# Designing an antibody Fv against a YbjN domain-containing protein

The starting design is an antibody Fv whose two chains, VH and VL, both sit against a YbjN domain-containing protein from Alphaproteobacteria. All structures and binding outcomes here are computer predictions, with no laboratory measurement behind them.

Target sequence: MTSLQFDMGADPQPPIDTLEHYFSSHNWAFERDGDEEIVTTVKGSWSDYELRALWREEDRVLQFIALTGINAGASRTDAETRANLFETLALVNEQLWIGHFEQWSADGALLFRHAVLLDGPDDAALSMPQAHALVDAAIDECERYYPVFQFVLWGGKGPREALAAAMVETEGEA

Starting design: VH: EVQLQQSGAEVVRSGASVKLSCTASGFINPDDLFHWVKQRPEKGLEWIGWITLIGNKKYVPKFQGKATMTADTSSNTAYLQLSSLTSEDTAVYYCNAMQLVNHIRYDYWGQGTLVTVSA VL: DIVMTQSQKFMSTSVGDRVSITCKASQNIFIFLAWYQQKPGQSPKLMIYSADERHTGVPDRFTGSGSGTDFTLTISNMQSEDLADYFCQQYIPQYFTFGAGTKLELK

Predicted structure:
């Protein structure tokens, strides 16, 4: 990096520092690997969601990941259910303002992921309000859509039926 | 197709440890869940936790510190170790594997292992 | 943590009766409710899943109903072989929970 001539104050904090402070402020236990990774687990209504943040300084990209705890590997799904799951992911992702849900091919894990680019004029740092927004979005979307995925995987519903069933049940609560 | 064979009955002293096994025959995916379930005489079923053959696991908080689950992928075997045994640990312990294929539930239970804790 | 409550621990019944066993979840579990039968000295046997789906080989006198928080297992024309313990189980969260069970006995 050849930009030290523009540093009029202090070097920016790696975003892992901000996330550590955020998790600490919530009394969440975490595991940190240098400036590159931090992991915590947060108890939700459906699952203990594993939140993982990965930082690559050379790209200045923060990957924020929330594992739902649902695994939809090949041994648990046939071709029809897999097609329904993929269409469901498309329909769910259409409704998201930030981030997306995906299935990892290696182990079938179903997760929320959002990337933040911190590459800017002054190597912008991750702020505490940004950390709050990332964590809240990840948890809220996992909470909202976890039942939809279960209707597809365990309830045998097609994609639009799964959305309708889970959303009606949730809204009917009030 | 999938069958779960559990280790034999155990009589152990209070304060000791015991390790139970559950071996699957038939095809098991490494990320399939094995559940451990406790049943005391004339009591209901208590879920202890789950483990996959690749080592992912989750415990009910009540059993953290009491139970330790491990697995061996090469032998398709899940293990449950119980420590610091008391009379309240006298129970039948079941393993259960559950698969969902085409939204149809397949449910496999081992025969149960009786653990008797003597004073 | 989702608590599954079966309010009746014992139920007395006769052959030919219609029996209804209830189970209540502490929060919405949609349709993700299973019923198990267990006879003395045997492993639990899955009877109903998805609240109302009969497992293969289960007689049609066994009927599951309900959704959300309130669920019922109904046995029409009760038979002597149906005398057993019946447990409900929720399976929507990652960590499953069971009801305490309802034991059917002859009166």
């Amino acid at each position: 990096m050849t930009s030290l001539q523009f540093d009029m104050g202090a070097d920016p904090q790696p975003p892992i520092d901000t996330l550590e402070h955020y998790f600490s402020s919530h009394n969440w236990a975490f595991e940190r690997d240098g400036d590159e990774e931090i992991v915590t687990t947060v108890k939700g209504s459906w699952s203990d969601y594993e939140l993982r943040a990965l930082w690559r300084e050379e790209d200045r990209v923060l990957q924020f990941i929330a594992l739902t705890g649902i695994n939809a590997g090949a041994s648990r799904t046939d071709a029809e259910t897999r097609a329904n799951l993929f269409e469901t992911l498309a329909l769910v992702n259409e409704q998201l303002w930030i981030g997306h849900f995906e299935q990892w091919s290696a182990d079938g894990a179903l997760l929320f992921r959002h990337a933040v680019l911190l590459d800017g004029p002054d190597d912008a740092a991750l702020s505490m309000p940004q950390a709050h927004a990332l964590v809240d979005a990840a948890i809220d979307e996992c909470e909202r859509y976890y039942p939809v995925f279960q209707f597809v995987l365990w309830g045998g519903k097609g994609p639009r039926e799964a959305l309708a069933a889970a959303m009606v049940e949730t809204e009917g609560e009030a | 197709e999938v069958q779960l064979q559990q280790s034999g009955a155990e009589v152990v002293r209070s304060g000791a440890s015991v390790k139970l096994s559950c071996t699957a025959s038939g095809f098991i995916n490494p990320d399939d869940l094995f559940h451990w379930v406790k049943q005391r005489p004339e009591k209901g079923l208590e879920w202890i936790g789950w483990i996959t053959l690749i080592g992912n696991k989750k415990y009910v908080p009540k059993f953290q510190g009491k139970a330790t689950m491990t697995a061996d992928t090469s032998s398709n075997t899940a293990y449950l170790q119980l420590s610091s045994l008391t009379s309240e640990d006298t129970a039948v312990y079941y393993c259960n594997a559950m698969q969902l294929v085409n939204h149809i539930r397949y449910d496999y239970w081992g025969q149960g292992t009786l653990v008797t804790v003597s004073a | 943590d989702i608590v599954m409550t079966q309010s009746q621990k014992f139920m007395s019944t006769s052959v030919g009766d219609r029996v209804s066993i209830t189970c209540k979840a502490s929060q919405n579990i949609f349709i993700f409710l299973a019923w198990y039968q267990q006879k003395p000295g045997q492993s639990p046997k899955l009877m109903i899943y998805s609240a109302d789906e009969r497992h293969t080989g289960v007689p049609d006198r066994f009927t599951g109903s309900g959704s959300g928080t309130d669920f019922t297992l109904t046995i029409s024309n009760m038979q002597s072989e149906d005398l057993a313990d019946y447990f409900c189980q929720q399976y929507i969260p990652q960590y499953f929970t069971f009801g305490a069970g309802t034991k059917l006995e002859l009166k």

Numbering runs sequentially along each chain, without an antibody scheme. Binder residues are marked VH or VL, and unmarked residues are the target's.

VL's first and third loops cover W46, P147, Q150 and F151. The third loops of both chains meet at W154, while VH's first loop reaches S75 and R76. Each round is compared with the parent sequence, the best design so far.

## Round 1

Q: VH L33, in the first loop, grazes R76, and VH V101, in the third, has no lasting contact. What does VH L33→D/V101→T do?

A: The pair is predicted to be helpful and enters the parent sequence. VH D33 forms a salt bridge with R76, VH T101 brushes D78, and VH H103 gains a hydrogen bond and packing with E80. Pairing a carboxylate with arginine is the likeliest benefit, though neither swap is tested alone.

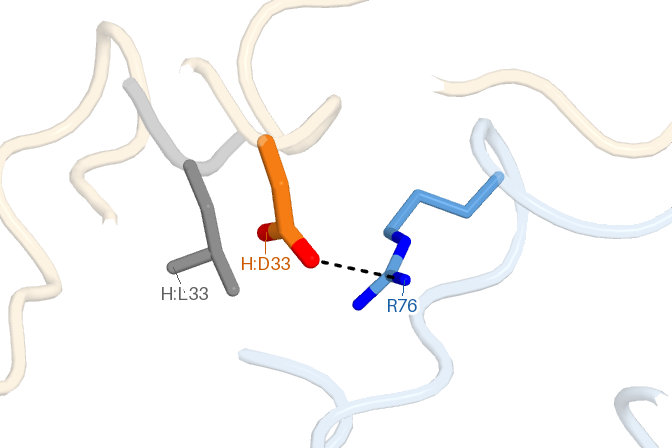
VH L33→D beside R76, with the old side chain gray, the new one orange and target residues blue. The close-ups each come from a single predicted structure, whose polar contacts are dashed; the description keeps to bonds found in a majority of the models.

## Round 2

Q: With VH D33 bridging to R76 and VH H103 bonded to E80, how does VH D33→A/H103→D fare?

A: It is far inferior by the score, and no reliable pose emerges. Alanine cannot form the salt bridge, and aspartate near E80 may be repelled.

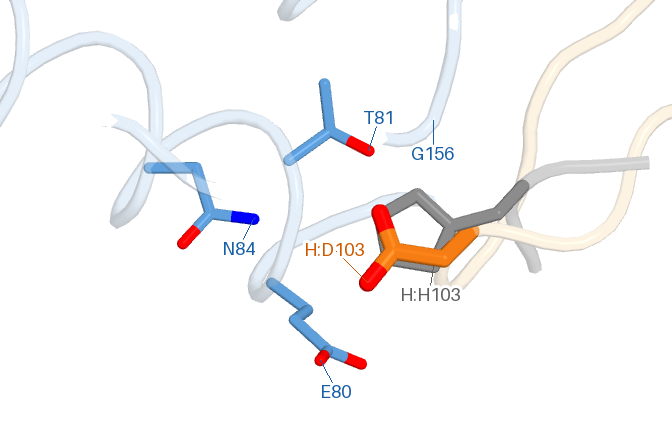
VH H103→D with target E80, T81, N84 and G156.

## Round 3

Q: VH D33 pairs with R76, and VH M98, in the third loop, rests on W154. What about VH D33→N/M98→I?

A: These swaps are predicted to be harmful. VH I98 still meets W154, but VH N33 holds no contact, and VL I92 loses its packing on Q150. Asparagine resembles aspartate in shape, so the missing charge is a plausible cause.

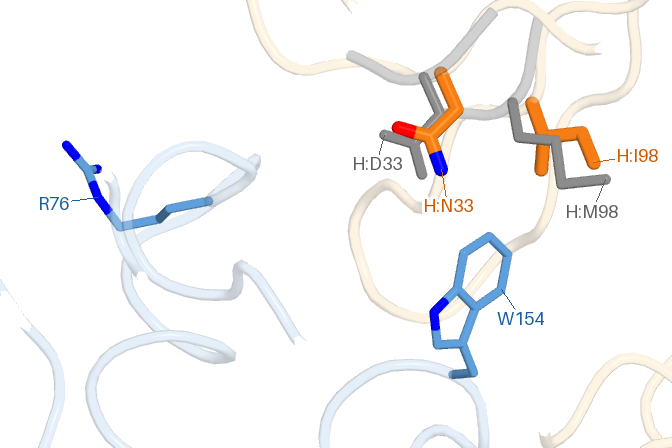
VH M98→I/D33→N with target R76 and W154.

## Round 4

Q: VH P30 has no stable contact, VH N56 skims N71 and D107, and VH H103 bonds to E80. VL F30 lies against W46, P147, F151, A166 and E169. What follows from VH P30→T/N56→V/H103→N and VL F30→L?

A: The variant is inferior by the score. VH T30 and VH V56 change little, VH N103 sits on G156 instead of E80, and VL L30 no longer reaches A166. The R76 salt bridge and some VL I92 packing also disappear, so the cost may be shared across both chains.

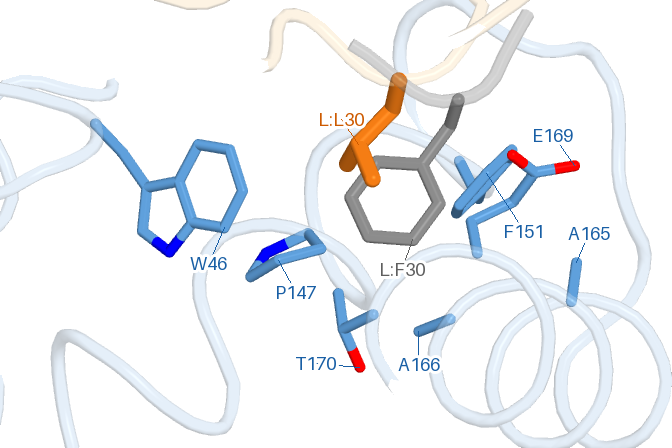
VL F30→L among target W46, P147, F151, A166 and E169.

## Round 5

Q: VL F32 touches Q150, F151 and W154, and VL Y91 also leans on W154. How does VL F32→S/Y91→R turn out?

A: It is predicted to be very harmful, leaving the binder without a trustworthy placement. Replacing two rings with a small polar group and a charge probably strips the cover from this aromatic patch.

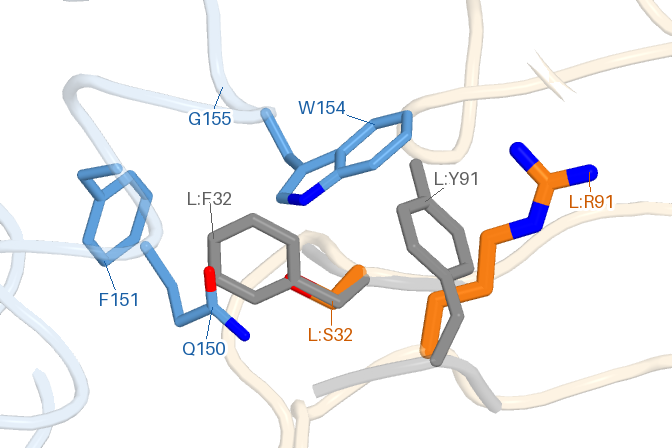
VL F32→S/Y91→R, overlaid on the parent's pose, with target Q150, F151 and W154.

## Round 6

Q: VH L100 packs against W154, which VL S50 in the second loop only grazes. What comes of VH L100→M and VL S50→R?

A: The pair is predicted to be harmless but brings no clear gain, so it is not kept. VH M100 preserves the W154 contact, as suits another flexible hydrophobic residue. VL R50 and VL F32 both pick up G155, to no evident advantage.

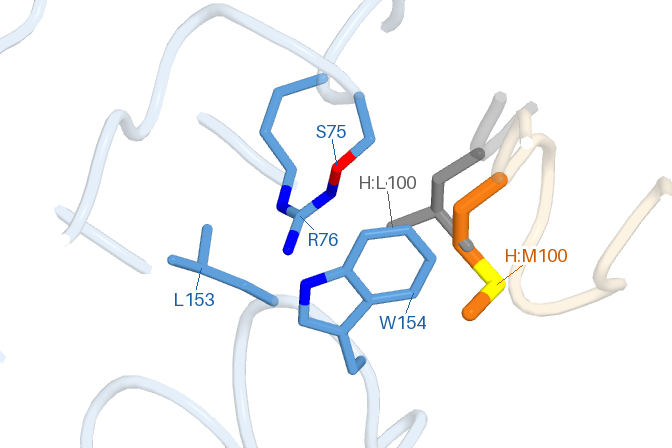
VH L100→M with target S75, R76, L153 and W154.

## Round 7

Q: VH R105 lightly touches W154, while VL N28 packs and hydrogen-bonds with E173. What is the effect of VH R105→K and VL N28→R?

A: By the score the result is far inferior, with no dependable pose. The contacts explain this poorly, since lysine keeps the charge and arginine might seem to suit a glutamate.

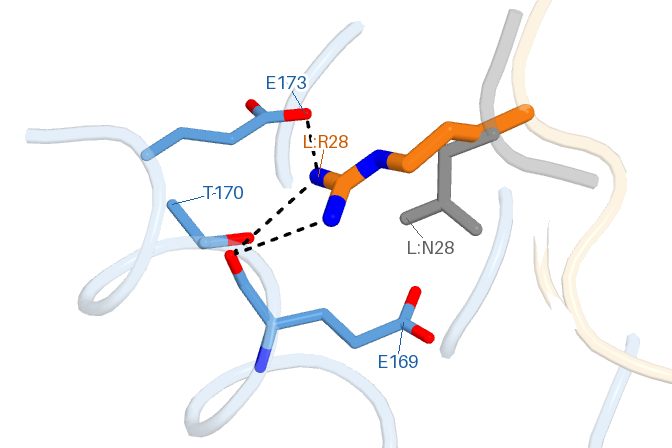
VL N28→R near target E169, T170 and E173.

## Round 8

Q: VL S50 sits at the edge of W154, and VL Y91 lies against it. How does VL S50→R/Y91→R compare?

A: The prediction is that it is severely harmful, and the pose is uncertain. VL S50→R was tolerated in round 6, so suspicion falls on VL Y91→R, which trades a ring for a charge beside the tryptophan.

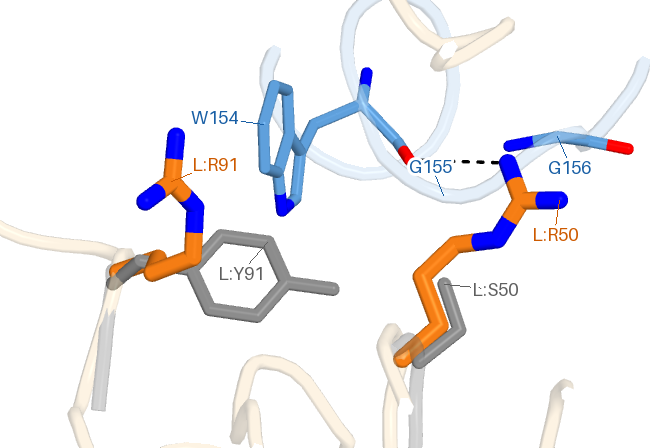
VL S50→R/Y91→R with target W154, G155 and G156.

## Round 9

Q: VH W50, in the second loop, brushes N71, and VL N28 bonds to E173. What happens with VH W50→R and VL N28→D?

A: This variant is far inferior by the score and cannot be placed reliably. Aspartate may repel E173, but round 7 fared badly with the opposite charge. The neutral amide itself may matter, or the accompanying VH swaps may be responsible.

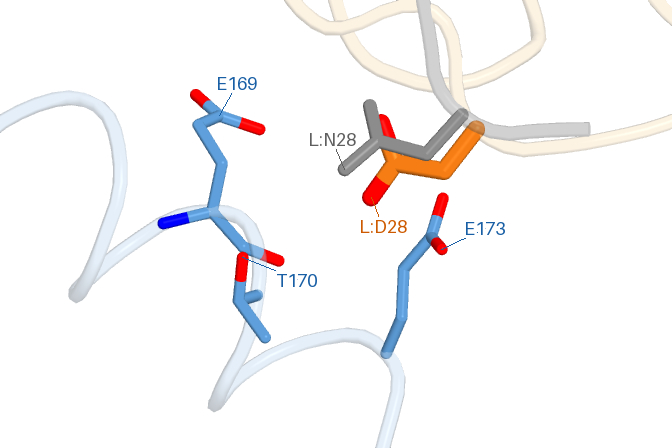
VL N28→D, overlaid on the parent's pose, near target E169, T170 and E173.

## Round 10

Q: VL I92 packs on W46, P147 and Q150, and its backbone bonds to Y146 and Q150. VL Q94 bonds to S47 and, backbone to backbone, to W46. What does VL I92→R/Q94→L bring?

A: A very harmful change is predicted, with no credible pose. Arginine puts charge into a largely hydrophobic contact, and leucine's side chain cannot hydrogen-bond. Either could dislodge the loop's backbone.

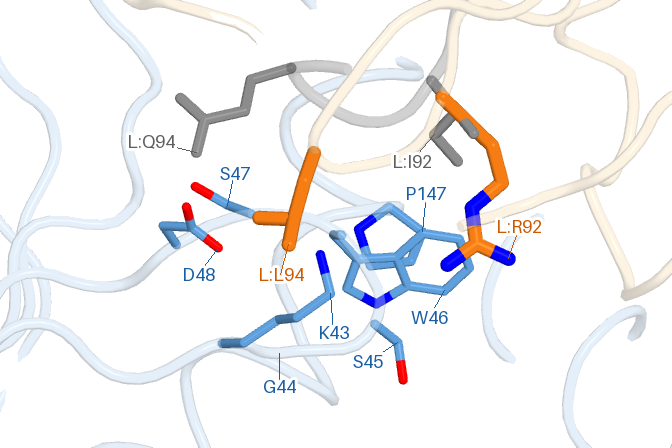
VL I92→R/Q94→L, overlaid on the parent's pose, with target W46, S47, D48 and P147.

## Round 11

Q: VH N56 skims N71 and D107, VH L100 rests on W154, and neither VH Q99 nor VL F96 holds a contact. How do VH N56→I/Q99→R/L100→F and VL F96→W fare?

A: The set is superior by the score, and all four join the parent sequence. VH F100 spans W154, G155 and G156, VL W96 reaches W154, and VH R99 grazes it. VH I56 packs on D107, and VL Q94 bonds to the D48 backbone, although VH H103 loses its packing on E80. Larger rings plausibly enclose W154 better, but no single swap can be credited.

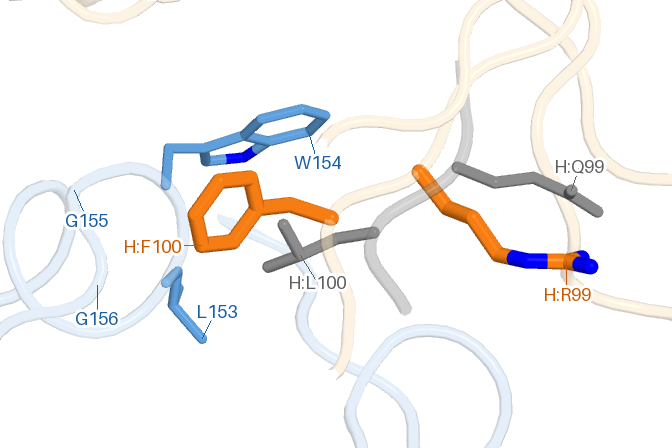
VH L100→F/Q99→R with target L153, W154, G155 and G156.

## Round 12

Q: VH M98 contacts W154, and VL P93 contacts W46. What results from VH M98→V and VL P93→A?

A: Together they are predicted to be very helpful, and both are carried forward. Each smaller residue keeps its tryptophan contact. VH W50 now packs on N71 and VL Q27 bonds to the S45 backbone, while VH N29 leaves S75. The loops may settle more comfortably, though the contacts hardly explain so large a gain.

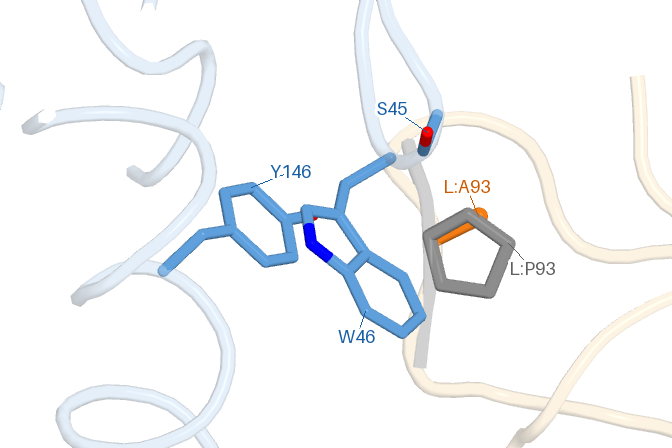
VL P93→A with target S45, W46 and Y146.

## Round 13

Q: VL F30 spans W46, P147, F151, A166 and E169, and VL F32 covers Q150, F151, W154 and G155. VL Y91 lies on W154, and VL Y95 grazes D48. What about VL F30→W/F32→L/Y91→N/Y95→D?

A: The score marks it as far inferior. VL W30 loses A166 and E169, VL L32 loses G155, VL N91 only skims Q150 and W154, and VL D95 holds nothing. Hydrogen bonds to S45, Y146 and D48 vanish too. The original rings seem to fit this surface better.

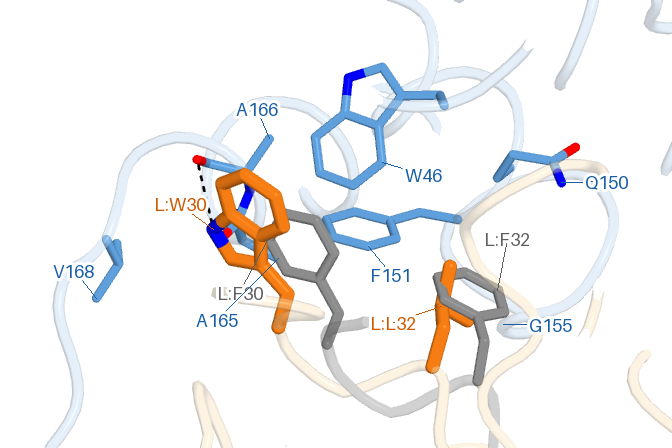
VL F30→W/F32→L with target W46, Q150, F151, G155 and A166.

## Round 14

Q: VH T101 now bonds to D78, and VH H103 to the G156 backbone. VL F32 covers Q150, F151, W154 and G155, with VL Y91 on W154. How do VH T101→N/H103→S and VL F32→I/Y91→W compare?

A: They are predicted to be strongly harmful. VH N101 only brushes D78, VL I32 keeps just F151, and VL I92 loses its bond to Y146. VL W91 adds Q150 and G155 contacts, and the VH S103 backbone bonds to D78, but these apparently cannot offset the losses.

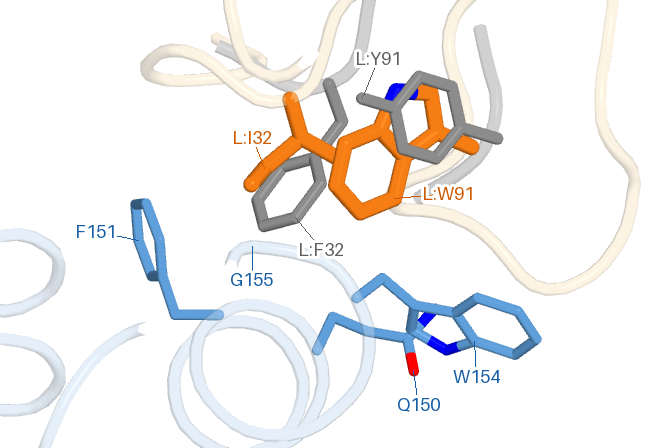
VL F32→I/Y91→W with target Q150, F151, W154 and G155.

## What the target asks of a binder

The best design comes from round 12 and is far superior to the start by the score, with a confidently predicted interface. It carries VH L33→D/N56→I/M98→V/Q99→R/L100→F/V101→T and VL P93→A/F96→W.

Final design: VH: EVQLQQSGAEVVRSGASVKLSCTASGFINPDDDFHWVKQRPEKGLEWIGWITLIGIKKYVPKFQGKATMTADTSSNTAYLQLSSLTSEDTAVYYCNAVRFTNHIRYDYWGQGTLVTVSA VL: DIVMTQSQKFMSTSVGDRVSITCKASQNIFIFLAWYQQKPGQSPKLMIYSADERHTGVPDRFTGSGSGTDFTLTISNMQSEDLADYFCQQYIAQYWTFGAGTKLELK

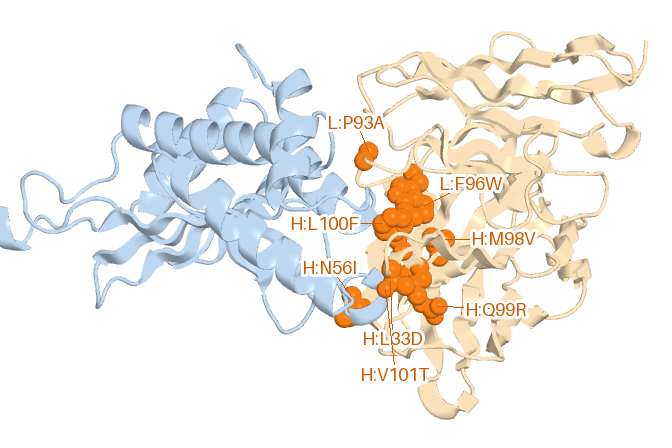
The whole complex, with the target pale blue, the binder pale orange and side chains that differ from the start as orange spheres.

The predictions favor aromatic cover for F151 and W154, supplied by VL F30, F32, Y91 and W96 and by VH F100, with a compact valine at VH 98. Near W46, they favor hydrophobic VL I92, small VL A93 and polar VL Q94, in a loop whose backbone hydrogen-bonds to the target. On the polar side, they favor an acid at VH 33 facing R76 and a hydroxyl at VH 101 facing D78.

They disfavor variants that remove the VH 33 charge, replace VH H103, put charge at VL 28, 91 or 92, or resize the rings at VL 30, 32 and 91. Because every round combines swaps, these preferences are firmer for groups of positions than for any single residue.